# What does this Fusobacterium thioesterase family protein want from a binder? A residue-by-residue walk through one design run

The target is a thioesterase family protein from Fusobacterium, and the stretch used here may be only one domain of it. The binder is a 92-residue minibinder. All the structures and rankings below are model predictions, so a bench experiment could well disagree with them.

Target sequence: MKDGLKEGMKLTHTKIVGSEETAAKIASGTLEVYGTPYLVAFMEKTSLDIVAPFLDENESTVGIAMNMKHLRANKVGDEISCESTLVKIEGRKLTFEVKAMYKDIVIGEGVHERFVIDVNKFLSKLN

Starting binder sequence: MKKEEFEKLLKENYKNLEENGIVAYPMAEIKDEETGLSFEIYLLDKGSLFEAAVAAEKAKKEYLKKFKDKKEIEIEVEVNGKKVVVTVRRLN

Co-folded model of the target and the binder:
Amino acid sequence: MKDGLKEGMKLTHTKIVGSEETAAKIASGTLEVYGTPYLVAFMEKTSLDIVAPFLDENESTVGIAMNMKHLRANKVGDEISCESTLVKIEGRKLTFEVKAMYKDIVIGEGVHERFVIDVNKFLSKLN
Amino acid sequence: MKKEEFEKLLKENYKNLEENGIVAYPMAEIKDEETGLSFEIYLLDKGSLFEAAVAAEKAKKEYLKKFKDKKEIEIEVEVNGKKVVVTVRRLN
Repeated sequence: MKDGLKEGMKLTHTKIVGSEETAAKIASGTLEVYGTPYLVAFMEKTSLDIVAPFLDENESTVGIAMNMKHLRANKVGDEISCESTLVKIEGRKLTFEVKAMYKDIVIGEGVHERFVIDVNKFLSKLN
Repeated sequence: MKKEEFEKLLKENYKNLEENGIVAYPMAEIKDEETGLSFEIYLLDKGSLFEAAVAAEKAKKEYLKKFKDKKEIEIEVEVNGKKVVVTVRRLN
């Protein structure tokens, strides 16, 4: 890894809830609200984007855990945000606190963990 | 599986991640606003965190359809042609 990755680093992303991001698209149901898997993906993306500038060309990160709460529904067209904070570096293990908001309302929050990998080494073990 | 067993397996996953390639979706607390019910949902899966969360969502929907009388149950769901076992525990 390149120098400069530090605990306390933050990033905030915003997005509009898309029509293809609903719970109804994931499982049979009638409710057209923002699906939890897409909130997980949004939290993951916000977290990995903190680290990406510090990765060497042969490195990546993999998400290894997401322990989160999804507390409020959102409809298609809602503008939401996610803030990720890198709170702990333990060798190759990276821990993030994530918080998603709609206006002033917390819609989700949790702890996300990523692990820095050598891409070639990791891929060779998937055979 | 029991929550304590799941937490033990998660810690062991960290020791062997490069060897095992295991991705865990260790726990979500999800509030379903339609029903007012809250859930703890957890599983271990070799897929991405997104695919694990899809399995959790499918399991929650199946729980609400067929298993609302049970406080905790393991539900098998299919995601991208793979079968995944998900523990769903109702909190209220």

Three parts of the starting design met the target. In helix 1, Y14 and L17 lay against I64, E113 and F115 of the target, Y14 also hydrogen-bonded to E113, and E18 formed a salt bridge with R92. Strand 1 ran beside a target strand, with M27, E29 and K31 sharing backbone-to-backbone hydrogen bonds with M68 and H70. Helix 2 placed L49, F50, A53, V54 and E57 over a mostly nonpolar area that included I26, P37, V40 and M66.

Each round made its mutations on the running best, which was replaced only when a variant was predicted to bind better.

## 1. V23M and K58M

Binder V23, in strand 1, brushed target G63 and I64. K58, in helix 2, made only light contact with I26.

Following V23M and K58M, the target was predicted to be bound as well as by the running best, so the starting design stayed in place. M23 and M58 touched the same residues just as lightly, while V54 lost its contact with I26. The new side chains found no new partners, which probably explains the small effect.

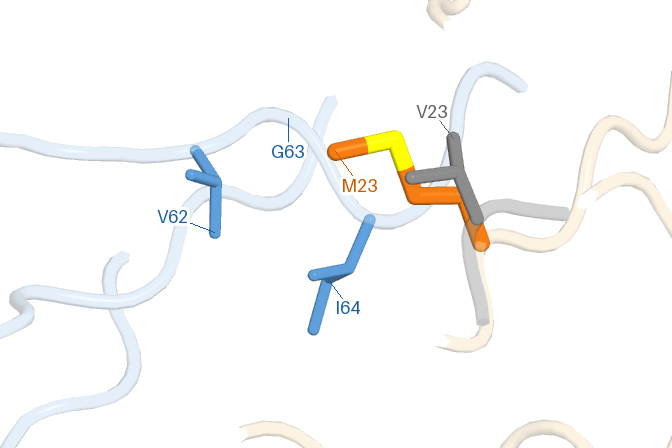
Close-up of V23M with target residues V62, G63 and I64; the old side chain is gray, the new one orange and the target's residues blue. Here and below, any dashes link polar atoms that lie close in one sampled model; a bond that most other predictions lack is treated as absent in the text.

## 2. E33D and F50T

E33 sits in the loop after strand 1, where its side chain hydrogen-bonded to the backbone of target A73 and rested against that residue. F50, in helix 2, lay against P37 and Y38.

In the E33D and F50T variant, the interaction with the target was predicted to be weakened, and the running best was unchanged. D33 kept the hydrogen bond but not the packing. T50 only grazed P37, A41 and E44. Elsewhere, E29 gained a salt bridge with K69 and V54 let go of I26. Losing the large aromatic ring at position 50 is the likelier cost, though the two mutations weren't tested apart.

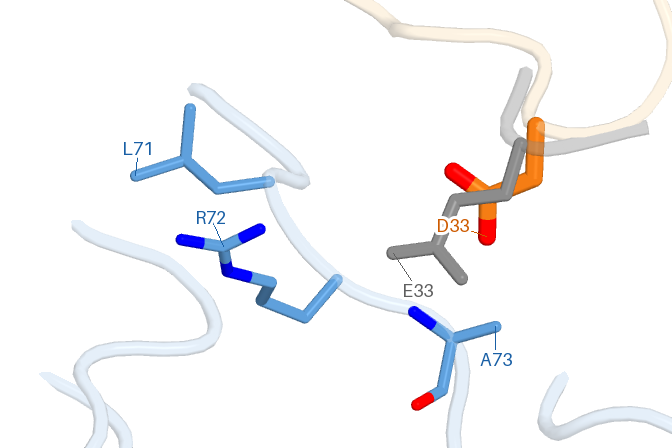
Close-up of E33D with target residues L71, R72 and A73.

## 3. A28L and K61Y

A28, in strand 1, just reached target M68. K61, in helix 2, lay along A27.

Once A28L and K61Y were introduced, the binder was predicted to become a tighter binder, and both mutations were carried forward. L28 now covered M66, and Y61 reached both A27 and T30. M27 gained a backbone hydrogen bond with I64 and a contact with A65, while Y14 lost its hydrogen bond to E113 and V54 its contact with I26. Both mutations added nonpolar surface, which plausibly helped, but the credit can't be divided between them.

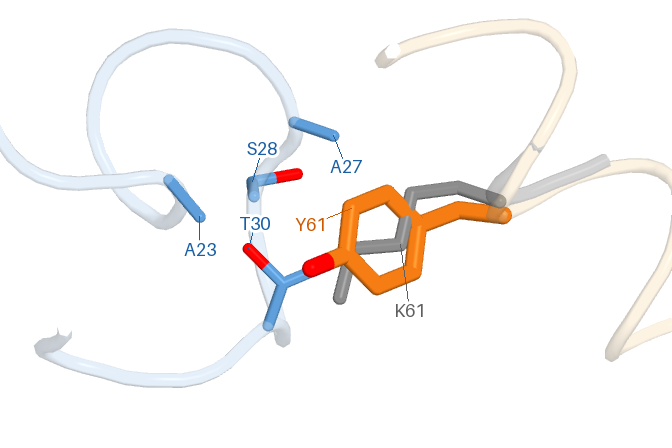
Close-up of K61Y with target residues A23, A27, S28 and T30.

## 4. L28Y and K31S

L28 was the leucine just gained, sitting on target M66. K31, further along strand 1, shared backbone hydrogen bonds with M68 and H70 and laid its side chain on K69.

The L28Y and K31S variant showed much reduced predicted binding to the target, so neither mutation was kept. Y28 moved to N67, and S31 had only glancing contact with K69, H70 and L71. M27 lost its backbone hydrogen bonds with I64 and M66 and its contact with A65, gaining one with V40; V54 regained I26. The loss of backbone pairing along the strand probably mattered most, but which mutation caused it is unclear.

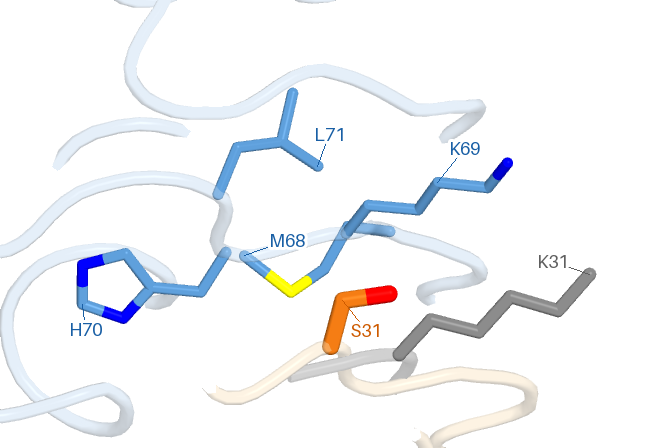
Close-up of K31S with target residues M68, K69, H70 and L71.

## 5. I22Y and L49E

I22, in the loop before strand 1, touched target F122 and K125. L49, in helix 2, nestled among E44, G63, A65 and M66.

Entry note: the I22Y and L49E variant of this binder was predicted to bind the target far less tightly than the running best, which stayed as it was. Y22 held no lasting contact, and E49 kept only E44 and G63. The whole pose shifted: L28 moved onto M68, E29 onto K69 and E33 onto A73, while M27 lost I64 and A65 and E29 lost its backbone bond with M66. E49 put a negative charge next to the target's own acidic E44, a likely source of trouble, although I22Y may have contributed.

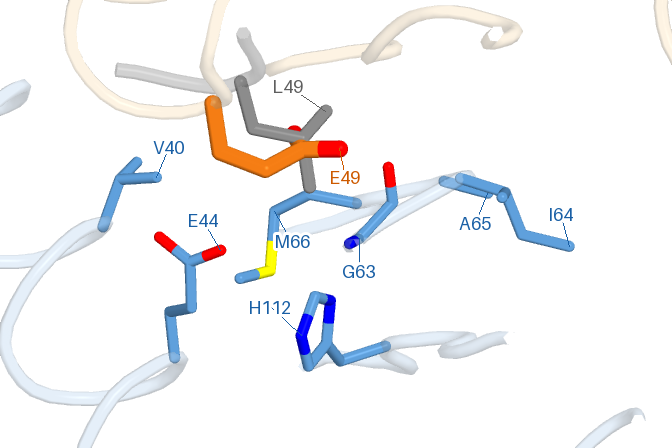
Close-up of L49E with target residues V40, E44, G63, I64, A65, M66 and H112.

## 6. V23L and E57R

In the running best, V23 had no steady partner on the target. E57, in helix 2, lay against I26 and P37.

Following V23L and E57R, the target was predicted to be bound far worse than by the running best, and both mutations were dropped. L23 lightly touched I64. R57 kept P37 and added T36 but left I26. M27 also lost A65, and Y61 lost both A27 and T30. Y61 is one helical turn from position 57, so the longer, oppositely charged arginine may have disturbed it.

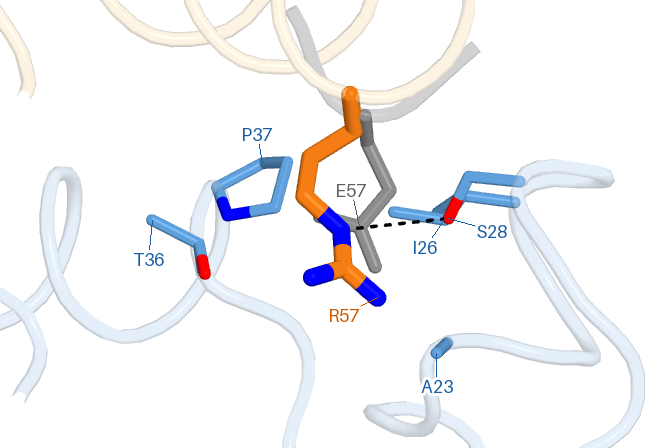
Close-up of E57R with target residues A23, I26, S28, T36 and P37.

## 7. I30F and K31I

I30, in strand 1, touched target T36 and M68. Its neighbor K31 paired through its backbone with M68 and H70 and lay on K69.

In the I30F and K31I variant, the interaction with the target was predicted to be weakened, so the running best stood. Both new residues nevertheless kept all the contacts of the old ones. V23 gained L126, and Y61 lost A27. That one loss is a thin explanation, and the contacts don't really account for the result.

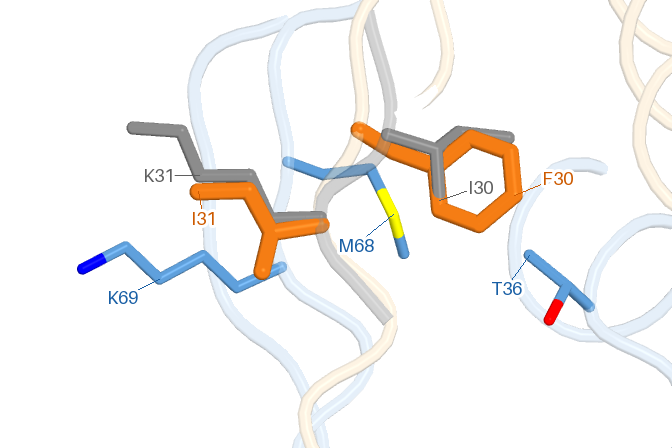
Close-up of K31I and I30F with target residues T36, M68 and K69.

## 8. L17F and K46M

L17, in helix 1, sat against target F115. K46, in a loop, lay on L126.

Once L17F and K46M were introduced, the binder was predicted to become neither a tighter nor a weaker binder, and the running best was kept. F17 had no lasting contact, M46 switched to F122, and V23 picked up F115. With V23 taking over F115, the loss at position 17 may simply have been offset.

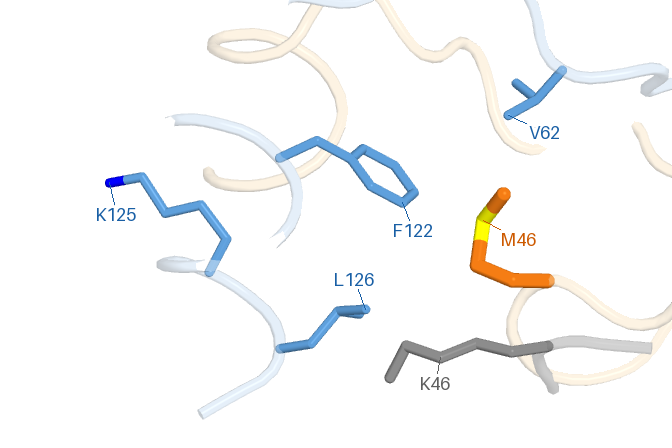
Close-up of K46M with target residues V62, F122, K125 and L126.

## 9. N20D and I30F

N20, near the end of helix 1, made slight contact with target R92, K121 and K125. I30 still touched T36 and M68.

The N20D and I30F variant showed reduced predicted binding to the target, and the running best didn't change. D20 had no steady partner, and F30 now sat on H70. The pose shifted, bringing Y14 to K93, M27 to N67 and L28 to M68, but M27 lost I64 and A65 and E29 lost its backbone bond with M66. Phenylalanine is bulkier than isoleucine and may fit poorly here, though I30F was never tried alone.

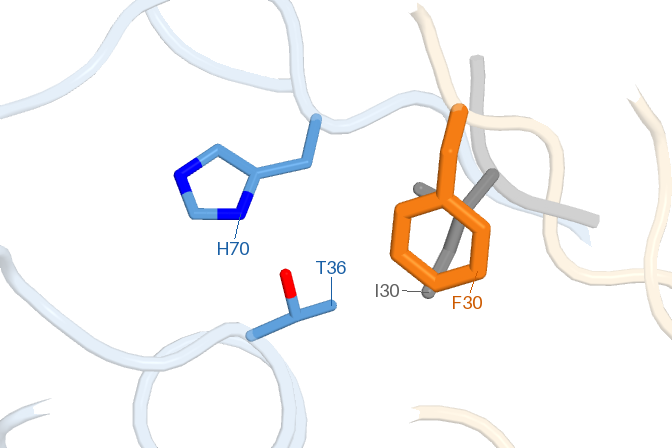
Close-up of I30F, with the old binder laid onto the new pose, and target residues T36 and H70.

## 10. P26L and A53G

P26, in strand 1, barely met target I64. A53, in helix 2, lay against P37 and V40.

Entry note: the P26L and A53G variant of this binder was predicted to bind the target more tightly than the running best, so both mutations were carried forward. L26 settled on M66, and G53 kept only a faint contact with P37. In a shifted pose, N13 reached I64 and hydrogen-bonded to E113, and Y14 moved onto F115. In exchange, M27 lost I64 and A65, and L28 left M66. A larger nonpolar side chain beside M66 is a plausible benefit; what the glycine contributed can't be told.

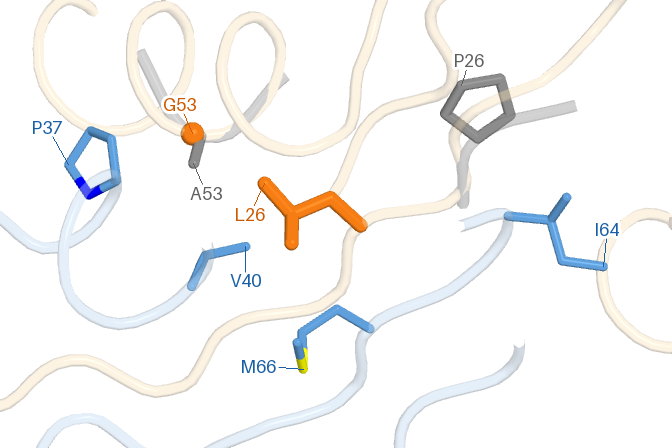
Close-up of A53G and P26L with target residues P37, V40, I64 and M66.

## 11. A24V and L49V

A24, in strand 1, skimmed target I64. L49 was in contact with E44, G63, I64, A65 and M66.

Following A24V and L49V, the target was predicted to be bound worse than by the running best, which remained the round 10 design. V24 lightly touched G63 and I64. V49 gained V40 but lost I64 and A65, and E57 lost its side-chain hydrogen bond to the backbone of T36. Valine is shorter than leucine and probably filled the space at position 49 less well.

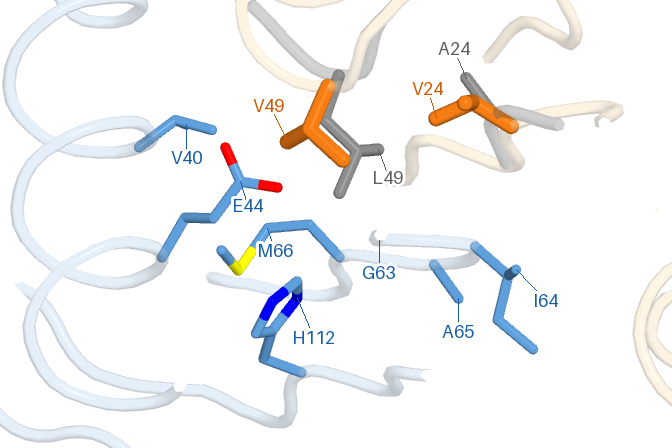
Close-up of L49V and A24V with target residues V40, E44, G63, I64, A65, M66 and H112.

## 12. V54I and Y61R

V54, in helix 2, lay against target P37. Y61 covered A23, A27 and T30.

In the V54I and Y61R variant, the interaction with the target was predicted to be preserved, and the running best was retained. I54 reached I26 as well as P37. R61 touched A27, G29 and T30, and its side chain hydrogen-bonded to the backbone of S28. Against that, E57 lost its hydrogen bonds with T36, and K31 lost L71. The gains and losses may roughly cancel.

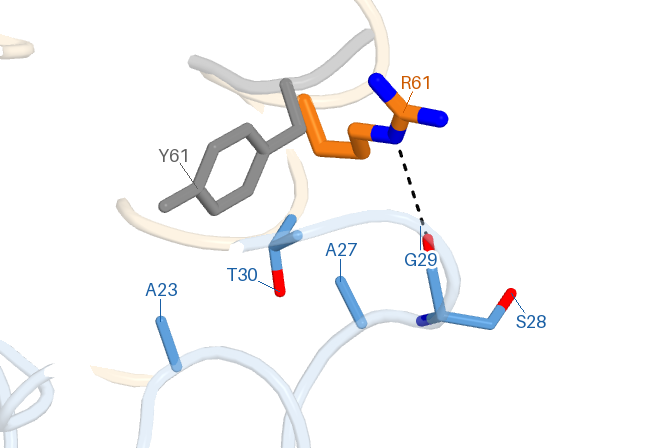
Close-up of Y61R with target residues A23, A27, S28, G29 and T30.

## 13. E33D and Y61K

E33 now held target R72 in a salt bridge, and its side chain hydrogen-bonded to the backbone of A73. Y61 was still on A23, A27 and T30.

Once E33D and Y61K were introduced, the binder was predicted to become a weaker binder, and neither was kept. D33 paired through its backbone with H70 and touched L71. K61 kept A27 and T30 and hydrogen-bonded to the backbone of S28. The pose shifted: I22 gained K125, V23 gained F115 and Y25 gained I64, but N13 lost I64 and E113, and Y14 lost F115. Those helix 1 losses are the likeliest cost, and neither mutation can be singled out.

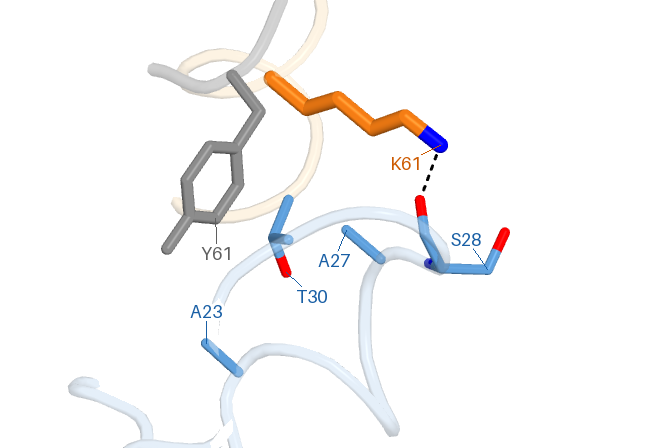
Close-up of Y61K with target residues A23, A27, S28 and T30.

## 14. L26H and E33R

L26 sat on target M66. E33 made its salt bridge with R72 and its hydrogen bond to the backbone of A73.

The L26H and E33R variant showed reduced predicted binding to the target, leaving the running best in place. H26 made backbone hydrogen bonds with M66 and M68 and both hydrogen-bonded to and packed against N67. R33 merely rested on A73. With the pose shifted, Y14 met I64 and K93 and E18 met I64, but N13 lost I64 and E113, and Y25 lost its backbone bond with I64. R33 replaced an attractive charge near R72 with a repelling one, a probable part of the cost.

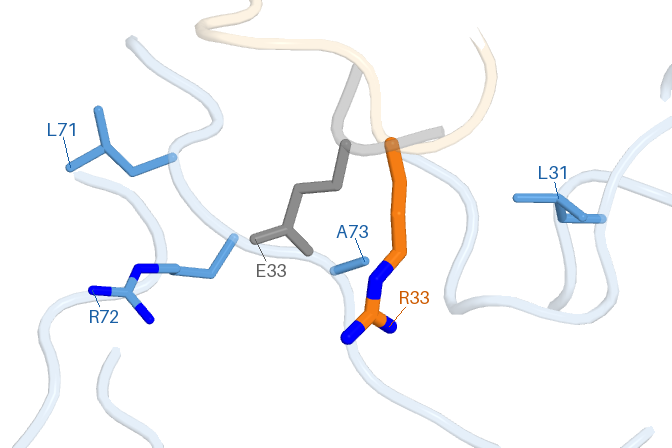
Close-up of E33R with target residues L31, L71, R72 and A73.

## 15. E33D and E57Q

E33 had the same R72 and A73 contacts as before. E57 lay on target I26 and P37 and hydrogen-bonded to T36, including its backbone.

Entry note: the E33D and E57Q variant of this binder was predicted to bind the target about as tightly as the running best, which stayed. D33 kept A73 but lost the salt bridge with R72. Q57 kept I26, P37 and the hydrogen bond to the backbone of T36. Glutamine is close to glutamate in size and can still hydrogen-bond, which fits the small effect.

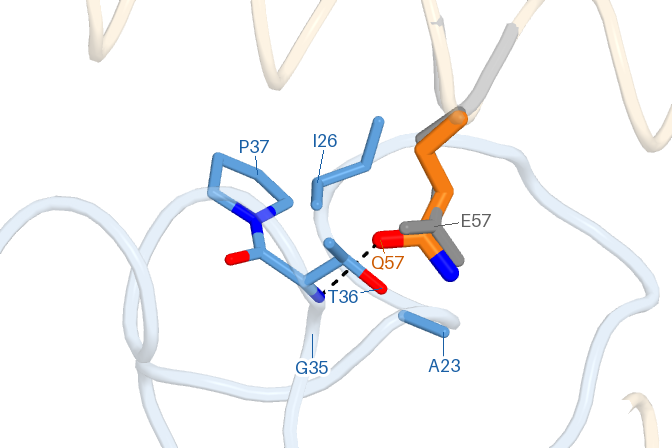
Close-up of E57Q with target residues A23, I26, G35, T36 and P37.

## 16. Y25D and G53D

Y25, in strand 1, shared backbone hydrogen bonds with target I64 and M66 and lay on A65. G53 scarcely touched P37.

Following Y25D and G53D, the target was predicted to be bound far worse than by the running best, and both mutations were discarded. D25 kept its partners, and D53 contacted P37 and V40. N13 lost its hydrogen bond to E113, I30 lost T36 and K31 lost L71. Putting charged aspartate against nonpolar P37 and V40 was probably unfavorable, but Y25D may share the blame.

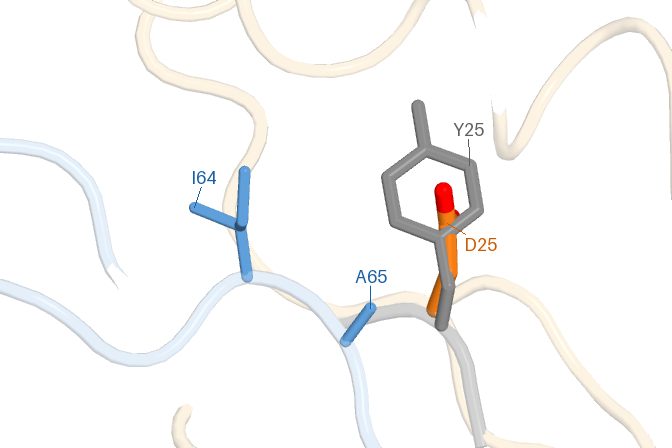
Close-up of Y25D with target residues I64 and A65.

## 17. L28R and K58R

L28 now lay on target T36 and M68, and K58 on I26.

In the L28R and K58R variant, the interaction with the target was predicted to be weakened, so the running best held. R28 kept only a backbone hydrogen bond with M68, while the side chain of R58 hydrogen-bonded to the backbone of I26. Y14 gained K93, A24 a backbone bond with I64, and Y25 a contact with V40. N13 lost I64 and E113, and Y25 its backbone bond with I64. Swapping a nonpolar side chain for a charged one at position 28 likely hurt.

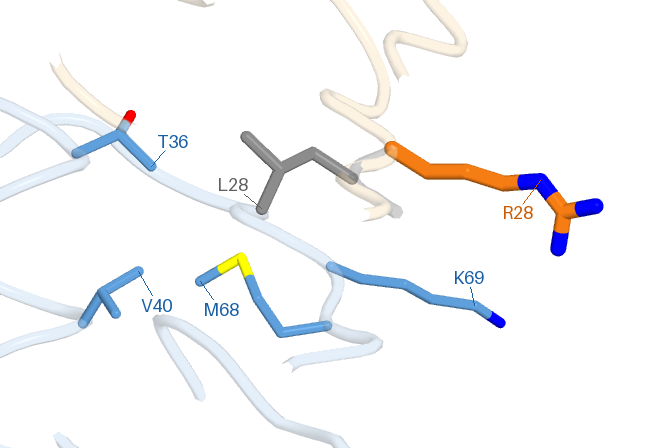
Close-up of L28R with target residues T36, V40, M68 and K69.

## 18. L49F and F50M

L49 touched target E44, G63, I64, A65 and M66, and F50 lay on P37 and Y38.

Once L49F and F50M were introduced, the binder was predicted to become a weaker binder, and the running best was unchanged. F49 kept every old contact and added V40 and H112, and M50 kept P37 and Y38. The contacts alone don't explain the drop; crowding by the larger ring at position 49 is one possibility.

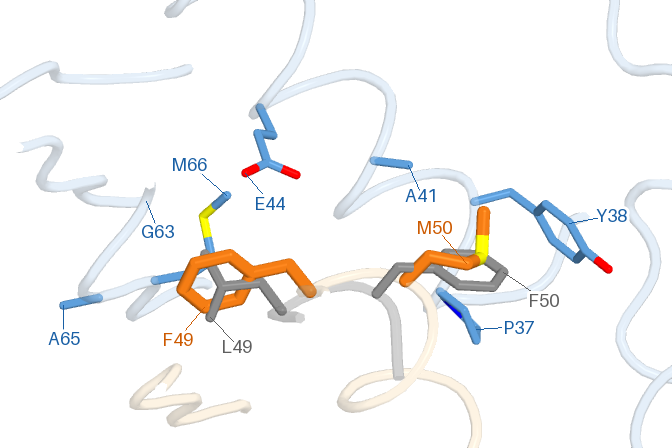
Close-up of L49F and F50M with target residues P37, Y38, A41, E44, G63, A65 and M66.

## The final design

The overall best was the round 10 design, which carries A28L, K61Y, P26L and A53G. It was predicted to bind far better than the starting design.

Final binder sequence: MKKEEFEKLLKENYKNLEENGIVAYLMLEIKDEETGLSFEIYLLDKGSLFEAGVAAEKAKYEYLKKFKDKKEIEIEVEVNGKKVVVTVRRLN

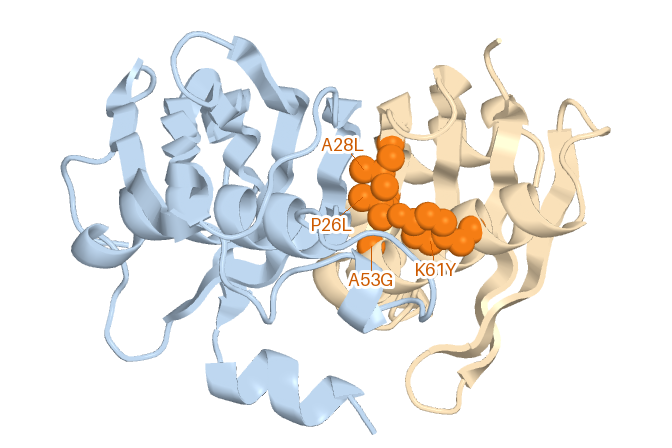
The whole final complex, with the target in pale blue, the binder in pale orange and the side chains that differ from the start as orange spheres.

## What this target wants from a binder

The predictions favor a nonpolar helix 2 face. Position 49 did best as leucine: glutamate, valine and phenylalanine all came out worse, each alongside another mutation. Phenylalanine is the best choice seen at position 50, against P37 and Y38, since variants with threonine or methionine also fell behind. At 53, alanine and glycine both appeared in good designs, while aspartate appeared in a much weaker one.

In strand 1, leucine is favored at 26 and 28, near M66, M68 and T36. Histidine at 26, and tyrosine or arginine at 28, came with losses. Isoleucine at 30 looks preferable to phenylalanine, which fell short in two different pairs. The strand's backbone hydrogen bonds with the target also seem worth protecting.

The polar positions call for more care. At 57, glutamate or glutamine looks suitable beside T36, and arginine is best avoided. At 61, tyrosine is a sound choice; arginine held level in its pair, while lysine came with a loss. At 33, an acidic residue suits nearby R72, but the salt bridge itself may matter little, because one variant without it held level. Positions 17, 46 and 58 tolerated some change, so they look like less urgent places to spend mutations.